Q: A lone histidine sits in the binding site, on a helix beside a strand. The target is the acetolactate synthase small subunit from Bacillales: MTKRVVTALVQNQNGIFTRLMGMFHKHQYRIESLAVAVAYPELKDVSKMSVILEVEDDHKFLQLVKQVNKQVDVLFVTEVTDELFIERELALMKKFLV

The starting minibinder, which receives every substitution, has 71 residues: EITKEFEYKGKKYVLMVGPDEDDPDKYLAFVLQDLGPGFLRFIKVVDQEGDESLDEFIDRALDEAKEKVDN

Structure prediction before any mutation:
Amino acid sequence: MTKRVVTALVQNQNGIFTRLMGMFHKHQYRIESLAVAVAYPELKDVSKMSVILEVEDDHKFLQLVKQVNKQVDVLFVTEVTDELFIERELALMKKFLV
Amino acid sequence: EITKEFEYKGKKYVLMVGPDEDDPDKYLAFVLQDLGPGFLRFIKVVDQEGDESLDEFIDRALDEAKEKVDN
Repeated sequence: MTKRVVTALVQNQNGIFTRLMGMFHKHQYRIESLAVAVAYPELKDVSKMSVILEVEDDHKFLQLVKQVNKQVDVLFVTEVTDELFIERELALMKKFLV
Repeated sequence: EITKEFEYKGKKYVLMVGPDEDDPDKYLAFVLQDLGPGFLRFIKVVDQEGDESLDEFIDRALDEAKEKVDN
């Protein structure tokens, strides 16, 4: 078991938070904590979600990232936790959203 | 998705309820501790039992949340 962080930019609609948590639960990923914030001040329905998980191995984790990416309300997903990298990626995504 | 905030023994919690993707006629309830703006610690998940109404399920999930906190 290793701790992993998944960060996703999501449209906060269609129960996206419970859908993602349910997916983690059903695939036996152990959820430790979540951090949720509005991603852009002018777009209240777009959120940055960071989830700390315990996973069995890297193969299972790759499958998780692929499953998160398939969700229609998920705009962007990454394992990278460097805050400067994440803020840069959010700024790039903002150009396409606005 | 249903969200209920509650306080128990001086701490803030959130119950988030949504459909089970594998069984859309049933719900899952996620119990989280509210640690401040946007920060949530996972406590447990509760599965809806087949003969419960949604209201009965939410009541049981709240009871299980308090029981988990107590133990």

What is the evidence?

A: Every verdict on binding comes from a prediction, and the structures too are computed rather than measured.

Q: The first candidate has D20Y and R41T. Asp20 forms a salt bridge with target Lys26, and Arg41 grazes target Glu32 and Ser33. What happens?

A: It ranks far worse. Thr41 keeps the faint contacts, but Tyr20 only brushes target His25. Binder Asp22 takes over the bridge, apparently without making up for packing lost elsewhere.

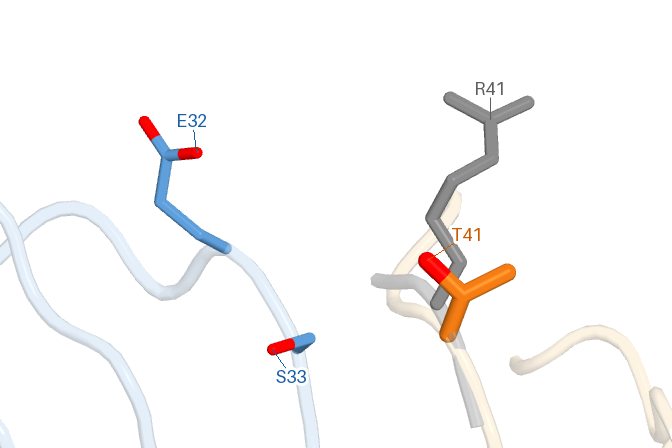
R41T beside target Glu32 and Ser33, with the old side chain gray, the new one orange and target residues blue. These views use one predicted model apiece and draw its polar contacts as dashes; the description keeps to bonds found in a majority of the models.

Q: And E21Q with G38W? Glu21 skims target Arg19 and Gln71, while Gly38 shares a backbone hydrogen bond with target Val36.

A: This ranks worse than the start. Gln21 packs against target Arg19, and Trp38 keeps the bond and rests on target Val36 and Ala37, but binder Phe39 leaves target Ala35. The added bulk may disturb the fit.

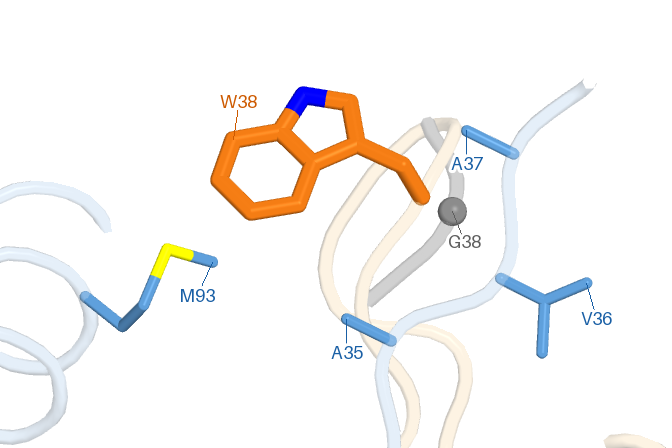
G38W near target Ala35, Val36 and Ala37.

Q: What about E21P, L40F, F42H and V45T? Glu21 makes little contact. Along the binder's fourth strand, Leu40 meets target Leu34, Phe42 meets target Ile31 and Glu32, and Val45 meets target His25.

A: The candidate ranks better and becomes the working design. Pro21 lies against target Gly22 and Lys26. The strand keeps its contacts, and His42 adds a hydrogen bond to the backbone of target Ile31. Binder Asp20 and Asp22 now pack against Lys26, and binder Asp47 hydrogen-bonds to His25. Proline may steady its loop, though no single substitution can take the credit.

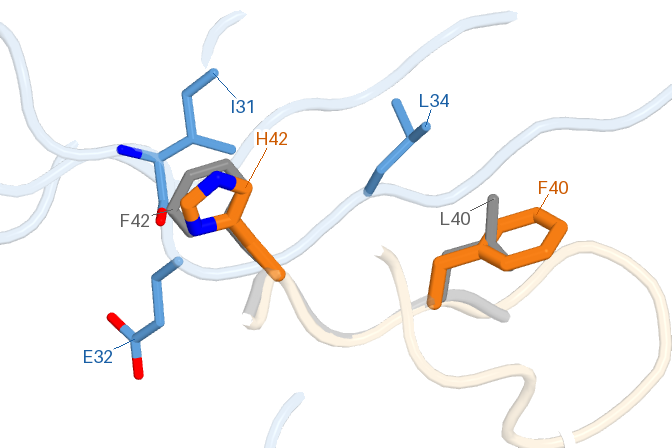
F42H and L40F with target Ile31, Glu32 and Leu34.

Q: Next come E1H, F30K, F39I and D47L. On the target, Glu1 touches Gly15 and Thr18, Phe30 covers Thr18, Met21 and Gly22, Phe39 meets Ala35, and Asp47 engages His25 and Lys26.

A: They rank far worse, with no reliable placement of the binder. A charge on the nonpolar patch and the loss of Asp47's polar links are both plausible causes.

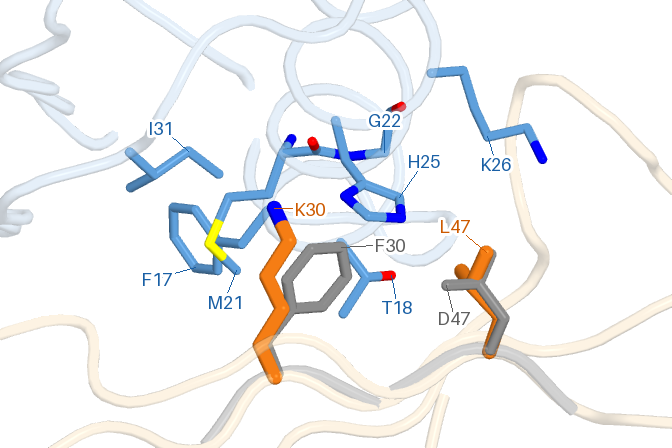
F30K and D47L laid onto the earlier pose, near target Met21, His25 and Lys26.

Q: How do E1S and F39N fare, replacing those same Glu1 and Phe39 side chains?

A: They rank better, and both join the working design. Ser1 only grazes target Gly15 and Thr18, as Asn39 does target Leu34 and Ala35. These lighter contacts don't explain the gain.

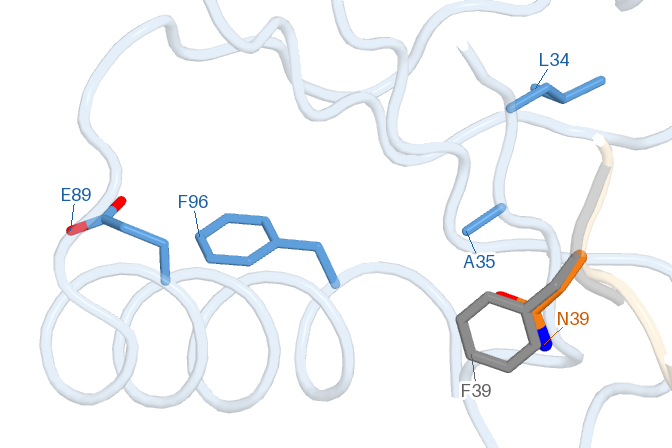
F39N near target Leu34 and Ala35.

Q: Consider P21D, F40L, T45V and D47E. Phe40 rests on target Leu34, and the others hold the target helix around His25 and Lys26.

A: That set ranks worse. Asp21 loses the helix packing, Leu40 retains only its backbone bond, and Glu47 drops the salt bridge, though Val45 still meets His25. Any of these losses could contribute.

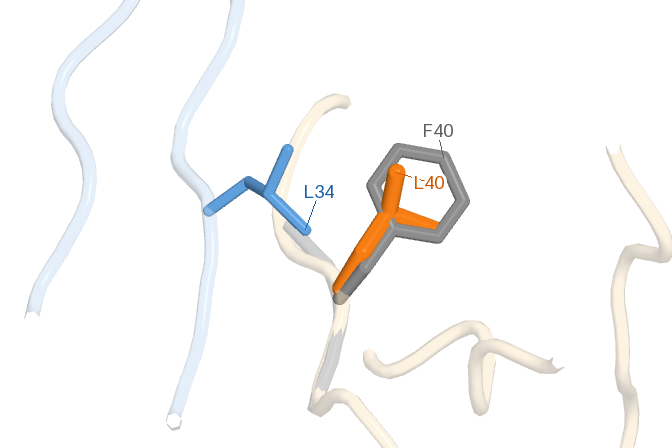
F40L beside target Leu34.

Q: What of P21H with F30W? Pro21 touches target Gly22 and Lys26, and Phe30 spans target Thr18, Met21, Gly22 and Ile31.

A: The ranking is far worse. His21 shifts to target Arg19, and Trp30 trades Thr18 for target His25. The larger ring, the altered loop or both may unseat the binder.

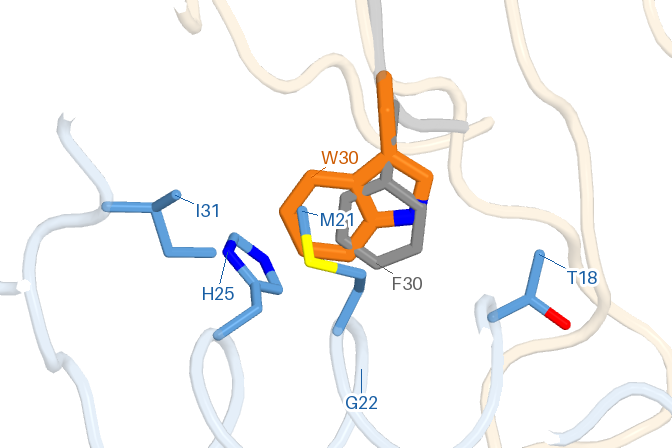
F30W among target Thr18, Met21, Gly22, His25 and Ile31.

Q: And D20E, F30H, F40Q and T45G? The old residues contact target Lys26, the Met21 patch, Leu34 and His25, respectively.

A: This candidate ranks far worse, and its pose is uncertain. Polar replacements for both phenylalanines probably weaken the nonpolar surface, and glycine leaves no side chain for His25.

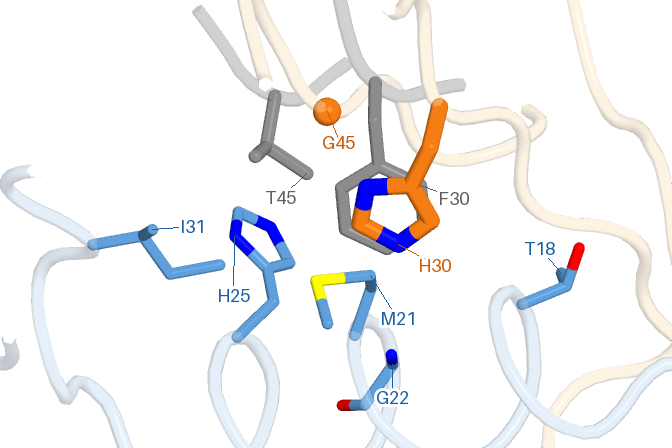
F30H and T45G near target Met21, Gly22 and His25.

Q: Do E7T and E56D matter? Neither old residue has a lasting target contact.

A: The ranking is about the same, so the working design stays. The replacements also lack steady contacts, which likely explains it.

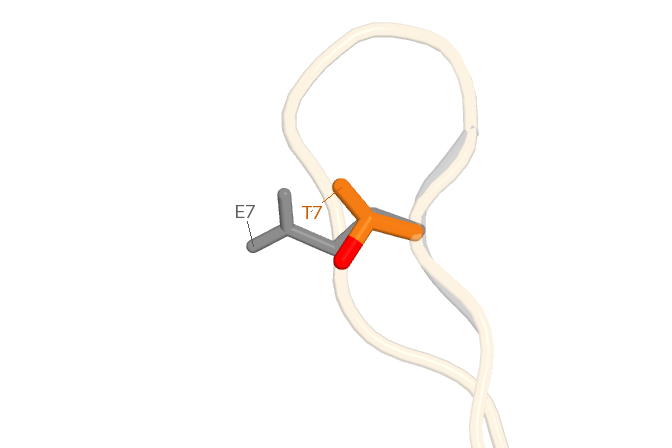
E7T, with no target residue close enough to draw.

Q: How about G38Q and R41D? Gly38 bonds to the backbone of target Val36, and Arg41 skims target Glu32 and Ser33.

A: Together they rank worse. Gln38 adds packing on Val36, while Asp41 stays in faint contact. Glu32 might repel the new acid, or the loop may need glycine's flexibility.

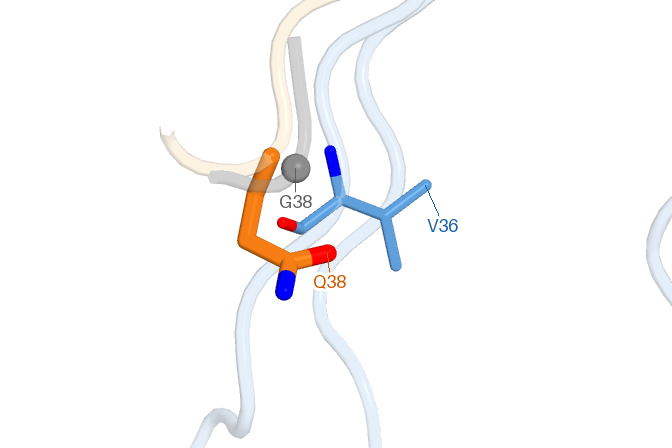
G38Q beside target Val36.

Q: Another candidate has P21E, L32M, G38V and D47W. Pro21 and Asp47 both contact target Lys26, Leu32 brushes target Leu34, and Gly38 pairs with target Val36.

A: It ranks far worse and yields no trustworthy pose. Losing the proline, the glycine and a salt bridge together could be responsible.

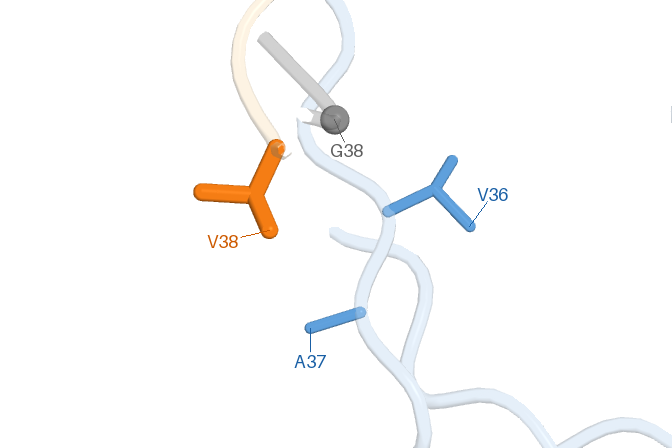
G38V near target Val36 and Ala37.

Q: What do L32F and L62I do? Leu32 hardly reaches target Leu34, and Leu62 has no steady contact.

A: They leave the ranking roughly level and aren't kept. Phe32 packs against target Met21, Ile31 and Leu34, but binder Met16 loses target Phe17 and binder Phe30 loses target Gly22. The gains and losses may cancel.

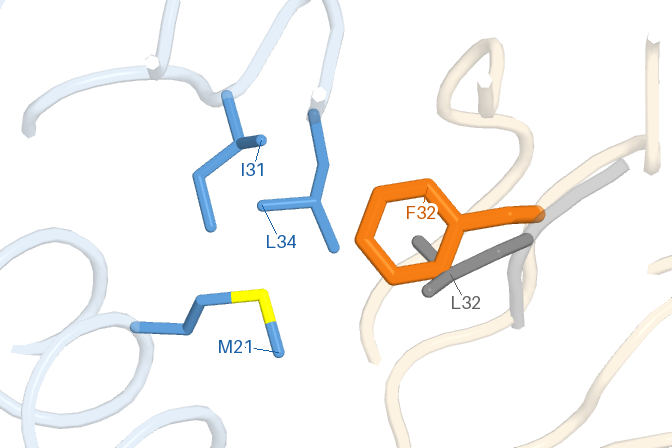
L32F with target Met21, Ile31 and Leu34.

Q: And L15I with T45I? Leu15 has no regular target partner, while Thr45 leans on target His25.

A: The pair ranks far worse. Ile45 still touches His25, but binder Asp47's hydrogen bond to that histidine disappears. Small, polar threonine may suit this corner, though Ile15 could also affect the binder's fold.

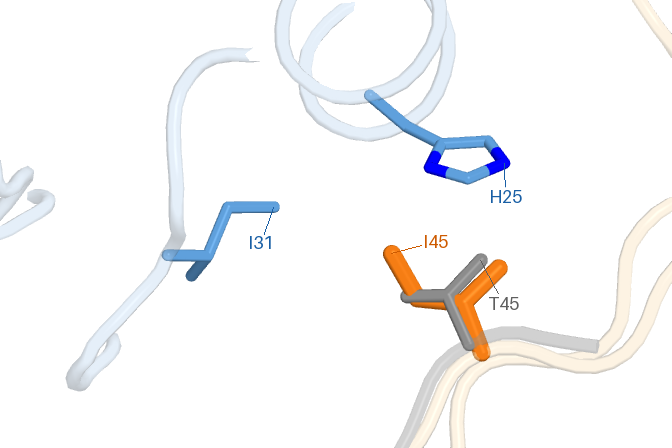
T45I near target His25 and Ile31.

Q: What follows from H42A and A65F? His42 packs and hydrogen-bonds with target Ile31 and Glu32, and Ala65 has no stable contact.

A: The candidate ranks about the same and is set aside. Ala42 keeps the packing and the backbone bond to Glu32, suggesting that the bond to Ile31 is dispensable. However, binder Leu28 gains helix contacts as binder Met16 and Phe30 lose some, which could mask a cost.

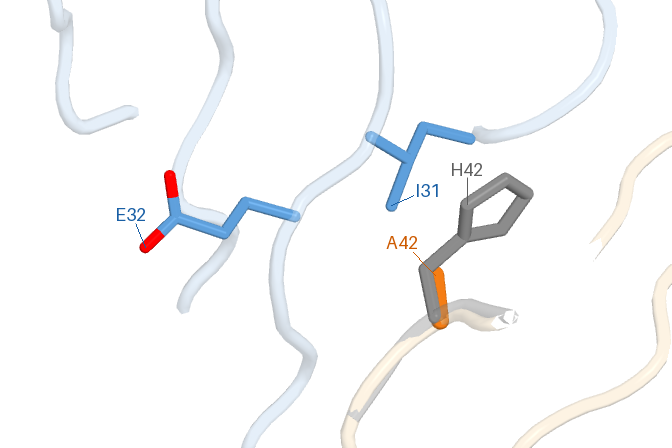
H42A beside target Ile31 and Glu32.

Q: Take F30D and R41K. Phe30 covers the target's Met21 patch, and Arg41 lightly touches target Glu32 and Ser33.

A: These rank far worse. Asp30 reaches only Met21, whereas Lys41 behaves much like arginine. Swapping a broad ring for a short acid is the likelier cause.

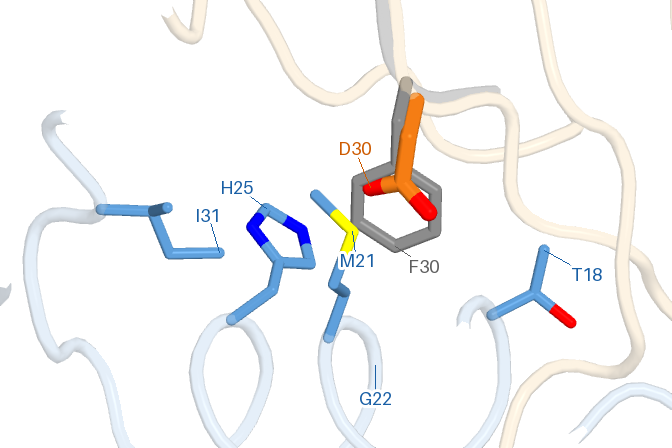
F30D near target Thr18, Met21, Gly22 and Ile31.

Q: What about D20L, F30I, F40L and H42Y? Asp20 bridges to target Lys26, Phe30 sits on the target helix, and Phe40 and His42 line the target strand.

A: This combination ranks far worse, without a dependable pose. Leucine cannot form the bridge, and the smaller side chains at 30 and 40 may leave gaps.

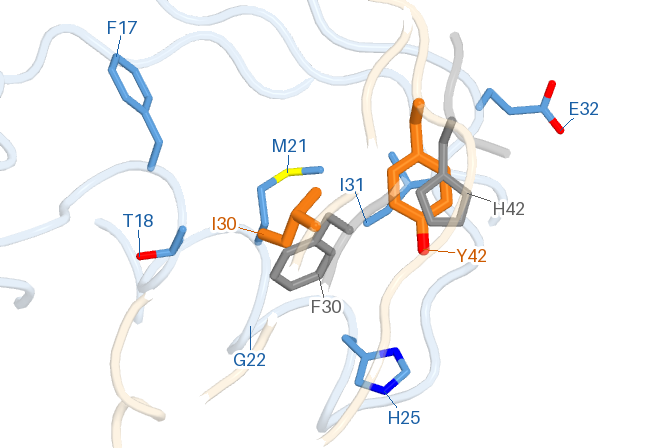
F30I and H42Y near target Met21, Ile31 and Glu32.

Q: And F30I with F40M? Phe30 touches target Thr18, Met21, Gly22 and Ile31, and Phe40 meets target Leu34.

A: The result ranks far worse. Met40 preserves the Leu34 contacts, but Ile30 misses Gly22 and Ile31. This suggests that position 30 needs the ring's shape as well as its nonpolar character, though Met40 may share the blame.

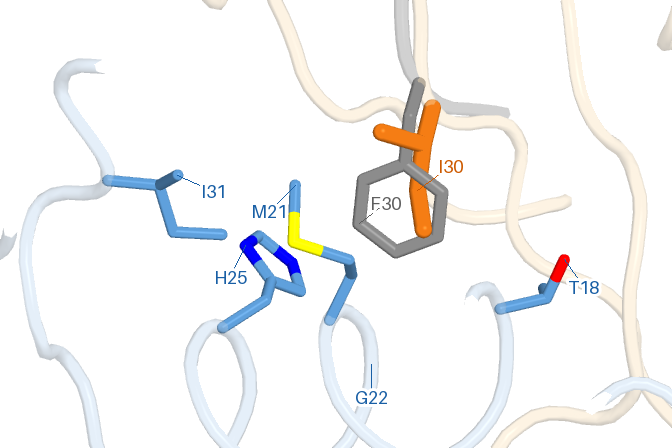
F30I among target Thr18, Met21, Gly22 and Ile31.

Q: Which design is best overall?

A: The working design with E1S, E21P, F39N, L40F, F42H and V45T ranks far better than the start, and its interface is predicted with confidence: SITKEFEYKGKKYVLMVGPDPDDPDKYLAFVLQDLGPGNFRHIKTVDQEGDESLDEFIDRALDEAKEKVDN

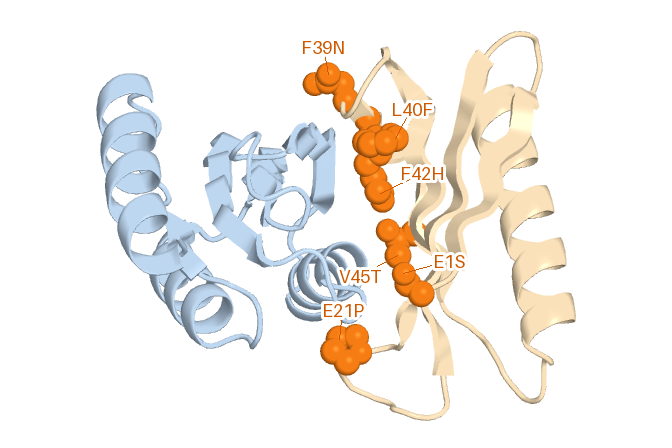
The whole final complex, with the target pale blue, the binder pale orange and side chains that differ from the start as orange spheres.

Q: What does this target want from a binder?

A: The predictions favor backbone pairing of binder Gly38, Phe40 and His42 with target Val36, Leu34 and Glu32, with alanine apparently tolerated at 42. They favor nonpolar cover around target Met21 from binder Met16 and Phe30. Near target His25 and Lys26, they prefer aspartates at binder positions 20 and 47, proline at 21 and threonine at 45.

They argue against replacing binder Phe30, since every candidate that does so ranks far worse, and against adding bulk at 38 or giving up the polar links to the helix. Extra packing alone does not ensure a better ranking. Because the substitutions always come in groups, each of these preferences remains an inference.